# An antibody Fv against a Lachnospiraceae GIY-YIG nuclease family protein

The surface covered by this antibody Fv combined strands, helices and loops, with histidines and tyrosines set among many positively charged side chains. It belonged to a GIY-YIG nuclease family protein from Lachnospiraceae, possibly represented here by a single domain.

Target sequence: MTVKKFERRRVHCTDFSGVYVLHNCKNKKNYVGQSQRVMKRVNDHLTGHGCRDVYRDYKNGDKFYIHTIPFKGSGYRSLNALERDNIAKYSGYTRGYNKTKGNIG

Starting binder: VH: DVQLQESGPGLVKPSQSLSLTCTVTGYSDTDGAEWNWIRQFPGNELEWMGYIIDDGDTEYNPSLKSRISITRDTSKNQFFLQLNPVTTEDTATYYCARFFFLRADAGYWGQGTLVTVSA VL: DIKMTQSPSLMSASPGEKVTMTCSASSSVNLVYWYQQKPRSSPKPWIYLTSQLASGVPARFSGSGSGTSYSLTISSMEAEDAATYYCQQDNGDLWTFGAGTKLEIK

Folding the sequences together gives this model.
């Protein structure tokens, strides 16, 4: 979803546990993270209370796209496992904003 | 194993509307997919026309913005190009293509369909 | 809009020769994509994210560059490499393509 659509959904939709992908459309880099409150955590990133490099690029005018993956119904045993697989799937560590391959557990 | 196939009339008269369908088949993981239209003119020049993404948002080439519409029907795994009105300068091979901007993968192109705009 | 200029427009190489073709952007871009096209066929993804080979692309191909200057290199020309190569940029808003480099076998 676009940042504009995310802002509308955050106001109107119940928050949830899961994984999120912050995609920079200019350089094609991803940040992948997890939260018990995904919509709040994404907002923290976009307001400067999360990943510094994401916020720097966002404030510089790079276009971002937001993808969310709810934990409920994912088929994963833990949020850490869901996050690790999505960091790998979206190249968050190898070519993106992530500093690690995720948490073990 | 996604596949894309363009379909529509091969001949259109000037001042009329060009309408094409892209049919998507095979297993489709659509996380961050862009559904694109690209055309290639008789001199081999490529022009990106625009895309639609999963949430229905579109981006169009500014040179076409007054004439182009891209839409999708998710129930039929199809997306569509409309270009209205057309001139003989719109004669080209039209491609549909799926790209990912969330994953580091190469895109998929259809085989293309030739559209001739002629009186 | 960012213009992509490919050079040369036409070139020939003998089997075994090193081939280098260039793509210049009118202003700085982050990433470039390359396509191979043979007559009566659709463009095929060849190199993505500047330097990554698409599936099935021979290891003799490489891509490099940054800013406004990008290149595609064939370390040793083969007859099957004769094709037209297009570069493309995507700045998140608009794709633009180069006019192509036609590569012929001698």
């Amino acid at each position: 979803m676009t940042v504009k659509k995310f802002e509308r959904r955050r106001v109107h939709c119940t928050d949830f546990s899961g994984v999120y992908v912050l995609h920079n459309c200019k350089n094609k880099k991803n940040y992948v993270g997890q939260s018990q409150r995904v919509m709040k955590r994404v907002n923290d990133h976009l307001t400067g209370h999360g990943c510094r490099d994401v916020y720097r690029d966002y404030k510089n005018g790079d276009k971002f796209y937001i993808h969310t993956i709810p934990f409920k119904g994912s088929g994963y045993r833990s949020l850490n496992a869901l996050e690790r697989d999505n960091i790998a799937k979206y190249s968050g560590y190898t070519r993106g904003y992530n500093k690690t391959k995720g948490n073990i557990g | 194993d996604v596949q894309l196939q363009e379909s529509g009339p091969g001949l259109v008269k000037p001042s009329q509307s060009l309408s094409l369908t892209c049919t998507v088949t095979g297993y489709s993981d659509t996380d961050g997919a862009e559904w694109n239209w690209i055309r290639q003119f008789p001199g081999n020049e490529l022009e990106w026309m625009g895309y639609i993404i999963d949430d229905g948002d579109t981006e169009y080439n500014p040179s076409l913005k007054s004439r182009i519409s891209i839409t999708r029907d998710t129930s039929k795994n199809q997306f569509f190009l409309q270009l209205n009105p057309v001139t003989t300068e719109d004669t080209a091979t039209y491609y549909c293509a799926r790209f990912f901007f969330l994953r580091a993968d190469a895109g998929y192109w259809g085989q293309g369909t030739l559209v001739t705009v002629s009186a | 809009d960012i213009k992509m200029t490919q050079s040369p427009s036409l070139m020939s190489a003998s089997p075994g020769e090193k081939v280098t073709m260039t793509c210049s952007a009118s202003s700085s871009v982050n990433l470039v994509y390359w396509y191979q096209q043979k007559p009566r066929s659709s463009p095929k993804p060849w190199i993505y994210l500047t330097s990554q080979l698409a599936s099935g692309v021979p290891a003799r191909f490489s891509g490099s560059g940054s800013g406004t200057s990008y290149s595609l290199t064939i370390s040793s020309m083969e007859a099957e490499d004769a094709a037209t190569y297009y570069c493309q940029q995507d700045n998140g808003d608009l794709w633009t393509f180069g006019a192509g480099t036609k590569l012929e076998i001698k």

All structures were computed, and every reported effect rests on a model's assessment of the interface rather than on a measurement. Binder residues are marked HC (heavy chain) or LC (light chain) and numbered sequentially along each chain; residues without a chain mark are the target's.

At the start, HC F101 and HC L102 lay against the patch around target H23, Y65, H67 and Y90. Acidic residues formed salt bridges: HC D31 with K89, HC D55 with K5, HC E59 with K63 and LC D90 with K28. Each candidate was built on, and compared with, the best design so far, called the template.

## Loops facing K63, K5 and R95

LC D93S made no appreciable difference to predicted binding. The aspartate, in CDR-L3, only grazed K63, and serine did the same, so there was apparently little interaction to lose. The starting design remained the template.

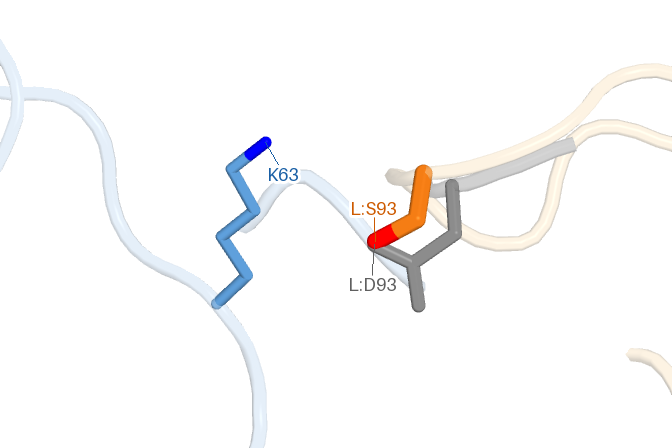
LC D93S beside target K63, with the old side chain in gray, the new one in orange and the target in blue. Only one of the repeated predictions is pictured each time, with dashes for its possible hydrogen bonds; the text goes by what most predictions agree on, which may be fewer bonds.

Carrying HC D55R/LC L49Y, the binder was predicted to bind far worse than the template. HC D55 had paired with K5 and LC L49 had rested against R95, but the candidate could not be placed reliably on the target. Arginine near a lysine could be repelled, and tyrosine might crowd R95, though neither replacement was tested alone.

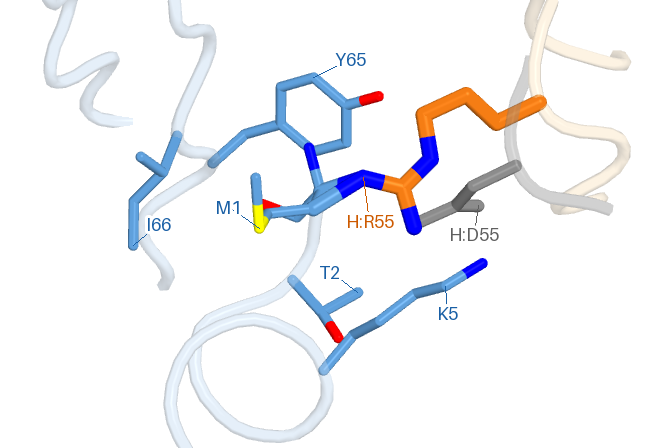
HC D55R with target M1, T2, K5, Y65 and I66.

## CDR-H3 and the target's strands

The affinity of the HC L102F candidate was estimated to be lower than the template's. Leucine had nestled against H23, Y65, H67 and Y90, with a backbone hydrogen bond to target N30. Phenylalanine kept all of this and also reached V21, while HC D57 picked up T2. The contacts did not explain the decline; perhaps the larger, rigid ring fitted less comfortably.

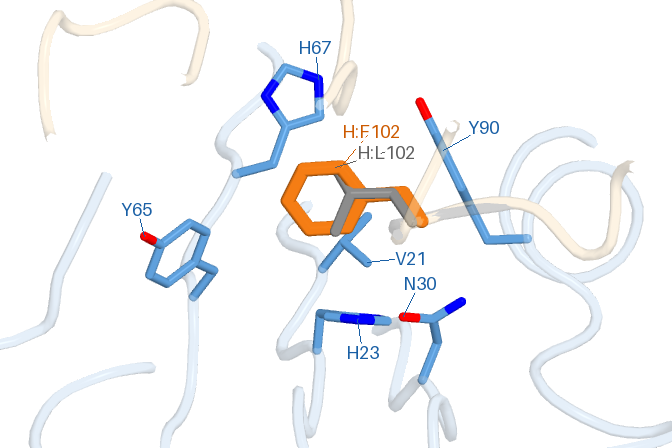
HC L102F among target V21, H23, N30, Y65, H67 and Y90.

HC F101V weakened modelled binding. Phenylalanine had lain against C25 and Y65, whereas valine met H23 and Y65, and both made a backbone hydrogen bond to H23. New hydrogen bonds from HC Y51 to K63 and from HC D57 to T2 did not compensate, suggesting that the broad aromatic ring offered something a small branched side chain could not.

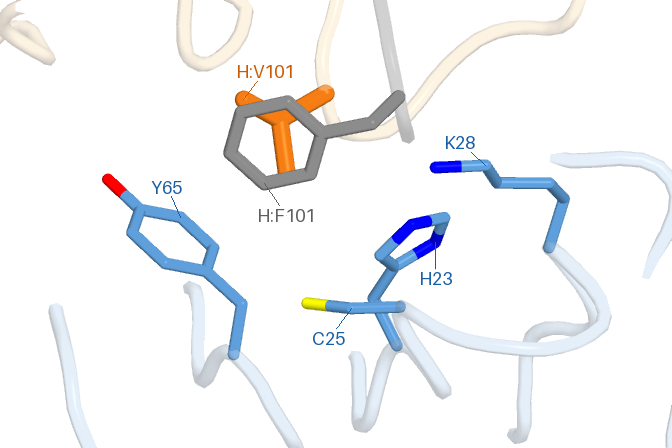
HC F101V with target H23, C25, K28 and Y65.

## Heavy-chain loops from the target's N terminus to K89

With HC D55E/F100D, the binder was predicted to bind better, and this candidate became the template. HC D55 had formed a salt bridge with K5. The longer glutamate leaned on M1 and Y65, hydrogen-bonded to Y65 and the backbone of M1, and held K5 through a backbone hydrogen bond. HC position 100 had no lasting target contact before or after. Glutamate's reach was a plausible explanation, but the effects of the two replacements could not be separated.

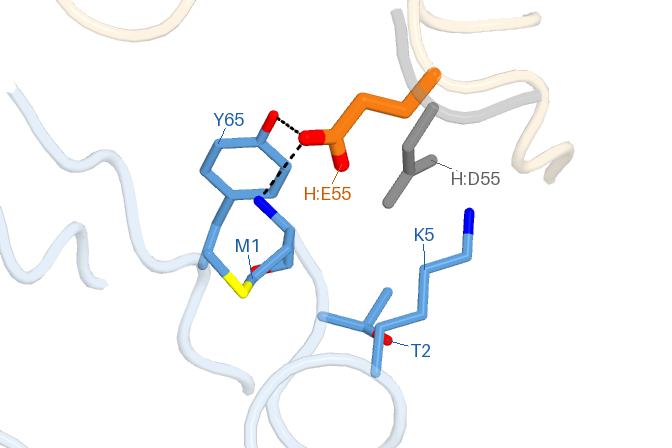
HC D55E with target M1, T2, K5 and Y65.

The HC D31S candidate had a higher estimated affinity than the template and took its place. In CDR-H1, the aspartate had touched H67, paired with K89 and hydrogen-bonded to Y90; serine merely brushed H67 and Y90. Lost contacts do not explain a gain. One possibility is that stripping water from the charged carboxylate had cost more than its interactions returned.

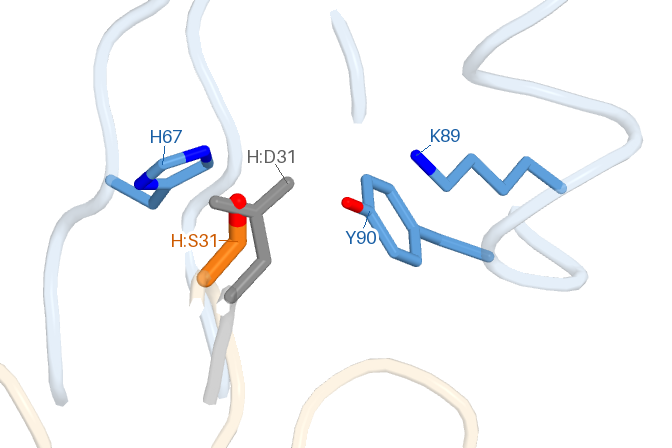
HC D31S with target H67, K89 and Y90.

HC D57L made predicted binding much weaker. This CDR-H2 aspartate had sat against T2, hydrogen-bonded to its backbone and formed a salt bridge with K5. Leucine scarcely reached T2, and the binder shifted on the target. Although similar in shape, leucine has no polar group on its side chain, so the carboxylate had probably helped anchor the loop.

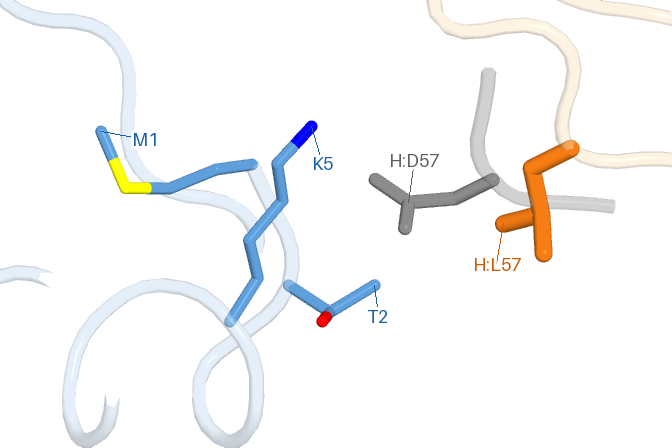
HC D57L with target M1, T2 and K5.

Carrying HC Y51D/LC G92S, the binder was expected to bind far worse than the template. HC Y51 had hydrogen-bonded to K63 and Y65 while resting on the latter, and LC G92 had made a backbone hydrogen bond to K63. The candidate docked differently, with HC D51 pairing with K5 and R8 and LC S92 skimming T2. Those new salt bridges belonged to a less favored arrangement, for which either replacement could have been responsible.

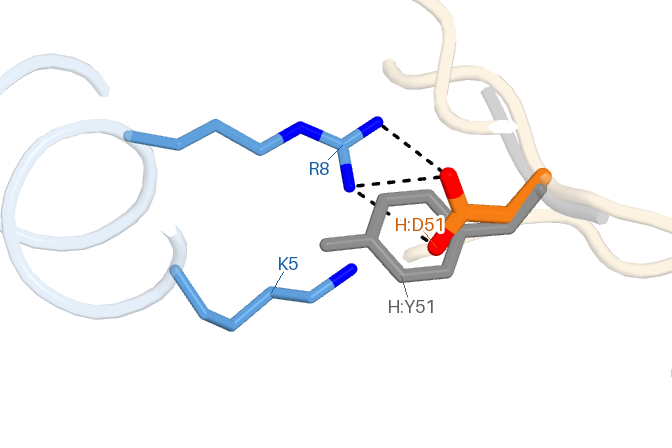
HC Y51D with target K5 and R8, the old binder superimposed on the new pose.

For HC E55T/L102I, estimated affinity fell far below the template's. Threonine touched Y65 but gave up glutamate's hold on M1 and K5. Isoleucine kept most of leucine's contacts, exchanging V21 for Y65. Elsewhere, the salt bridge from HC E59 to K63 and the contact of LC N30 with N27 disappeared, while HC D54 reached Y65 and HC A104 reached K28. Both new side chains branch next to the backbone and may have altered how their loops sat, but their separate shares were unknown.

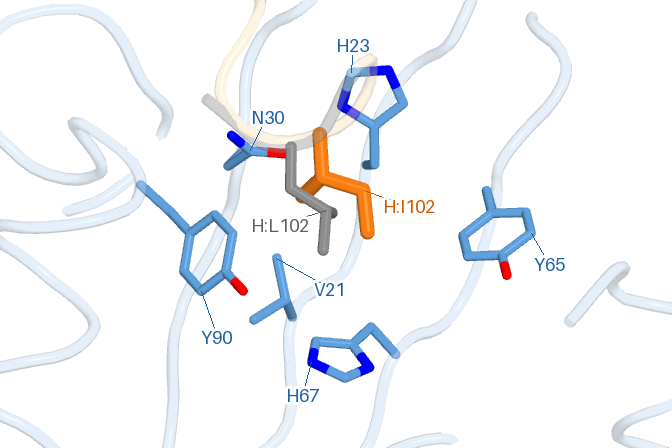
HC L102I among target V21, H23, N30, Y65, H67 and Y90.

## Around K28 and H23

LC L49E greatly weakened computed binding. The CDR-L2 leucine had lain against K28 and R95; with glutamate, the model found no dependable docking arrangement. An acid might seem a natural partner for these residues, but lysine and arginine also have long hydrocarbon stems, which a compact nonpolar side chain may have suited better.

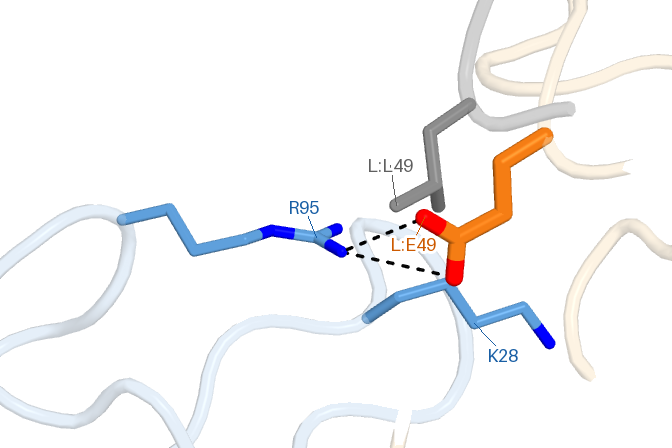
LC L49E with target K28 and R95.

With HC F101H, the binder was predicted to bind far worse than the template. Phenylalanine had contacted both H23 and Y65, but the smaller, more polar histidine retained only H23. Together with the valine result, this suggested a need for a large hydrophobic side chain.

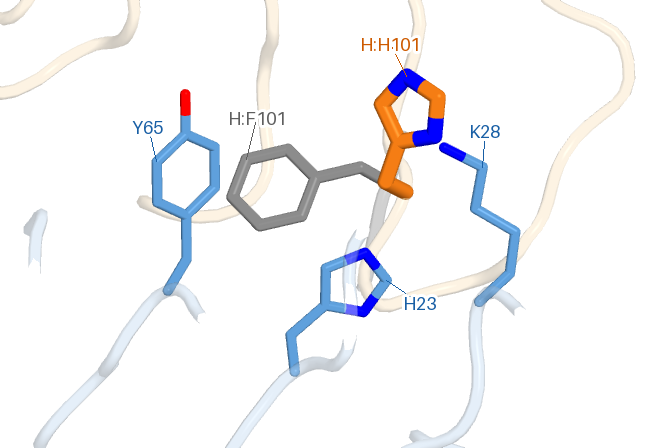
HC F101H with target H23, K28 and Y65.

## The rim of the interface

When LC D93S was tried on the current template, estimated affinity rose, and the replacement was carried forward. Here the aspartate had formed a salt bridge with K63, whereas serine made no persistent contact, so the contacts did not account for the gain. The same replacement had been neutral in the starting design, suggesting that its effect depended on the rest of the binder.

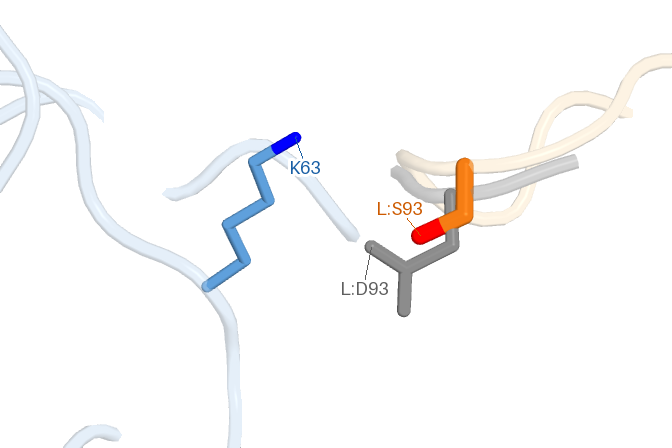
LC D93S beside target K63.

HC A33Y reduced predicted binding. Neither alanine nor tyrosine at this CDR-H1 position steadily touched the target. Other changes even looked helpful: HC E55 gained a backbone hydrogen bond to K5, HC L102 reached Y65, and the charge of HC R103 no longer sat close to that of K89. The loss went unexplained, though the bulky ring may have crowded the binder's own loops.

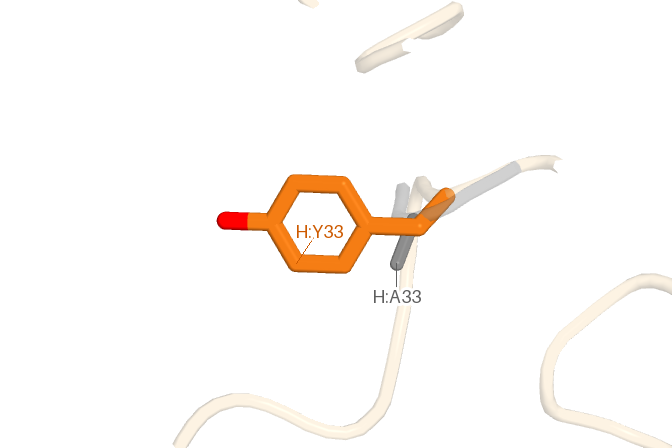
HC A33Y, with no target residue near enough to be drawn.

Carrying LC N30I, the binder was expected to bind much like the template, which was kept. Asparagine and isoleucine both rested against K26 and N27, with some reshuffling of heavy-chain contacts around Y65 and K5. This CDR-L1 contact apparently did not require a polar side chain.

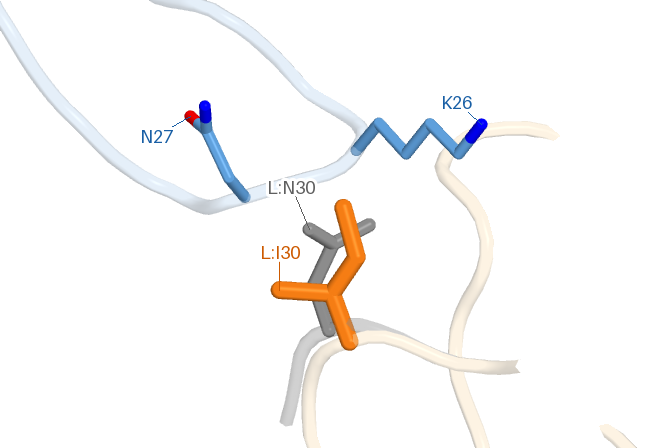
LC N30I with target K26 and N27.

The HC Y51S candidate's affinity was estimated to be close to the template's, and it was not adopted. By then the tyrosine only grazed K63, and serine had no stable contact. HC D57 gained contacts with M1 and T2, HC E55 traded its hydrogen bond to Y65 for a backbone one to K5, and HC L102 lost H23. The ring seemed dispensable in this template, so its removal alone may not explain the earlier HC Y51D/LC G92S result.

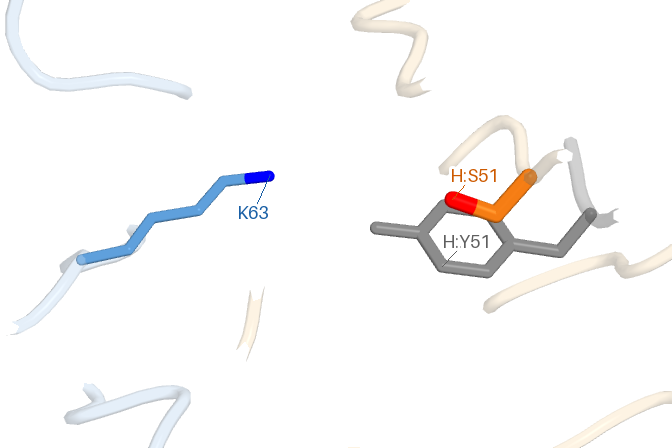
HC Y51S beside target K63.

## The interface as a whole

The best design combined HC D31S/D55E/F100D with LC D93S. It was predicted to bind far better than the starting binder, with a confidently modelled interface.

Final binder: VH: DVQLQESGPGLVKPSQSLSLTCTVTGYSDTSGAEWNWIRQFPGNELEWMGYIIDEGDTEYNPSLKSRISITRDTSKNQFFLQLNPVTTEDTATYYCARFDFLRADAGYWGQGTLVTVSA VL: DIKMTQSPSLMSASPGEKVTMTCSASSSVNLVYWYQQKPRSSPKPWIYLTSQLASGVPARFSGSGSGTSYSLTISSMEAEDAATYYCQQDNGSLWTFGAGTKLEIK

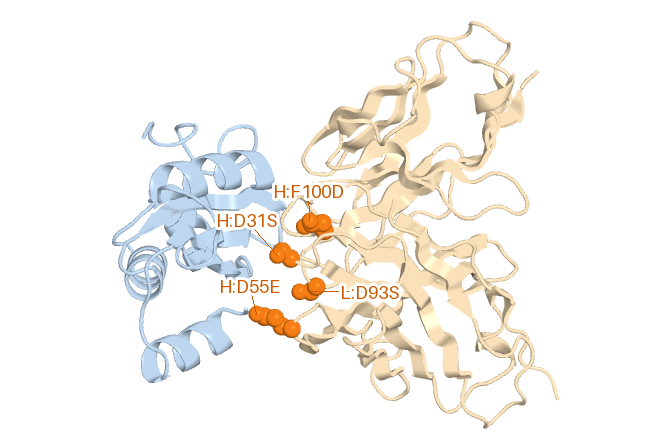
The final complex, with the target in pale blue, the binder in pale orange and side chains that differ from the start as orange spheres.

The predictions favored a hydrophobic center, with phenylalanine at HC 101 against H23 and Y65 and leucine at HC 102 against H23, H67 and Y90, supported by leucine at LC 49 against K28 and R95. Around it, they favored well-placed acids: HC D57 near K5 and, though never tested alone, HC E55 near M1 and Y65. Salt bridges from HC D29 to K89, HC E59 to K63 and LC D90 to K28 were also present, but those positions were never varied.

Even on this lysine-rich surface, the predictions preferred serine to aspartate at HC 31 and, in the later template, at LC 93, and they tolerated isoleucine at LC 30 and serine at HC 51. They argued against a smaller or more polar residue at HC 101, an aromatic ring at HC 102 or HC 33, a nonpolar residue at HC 57 and an acid at LC 49.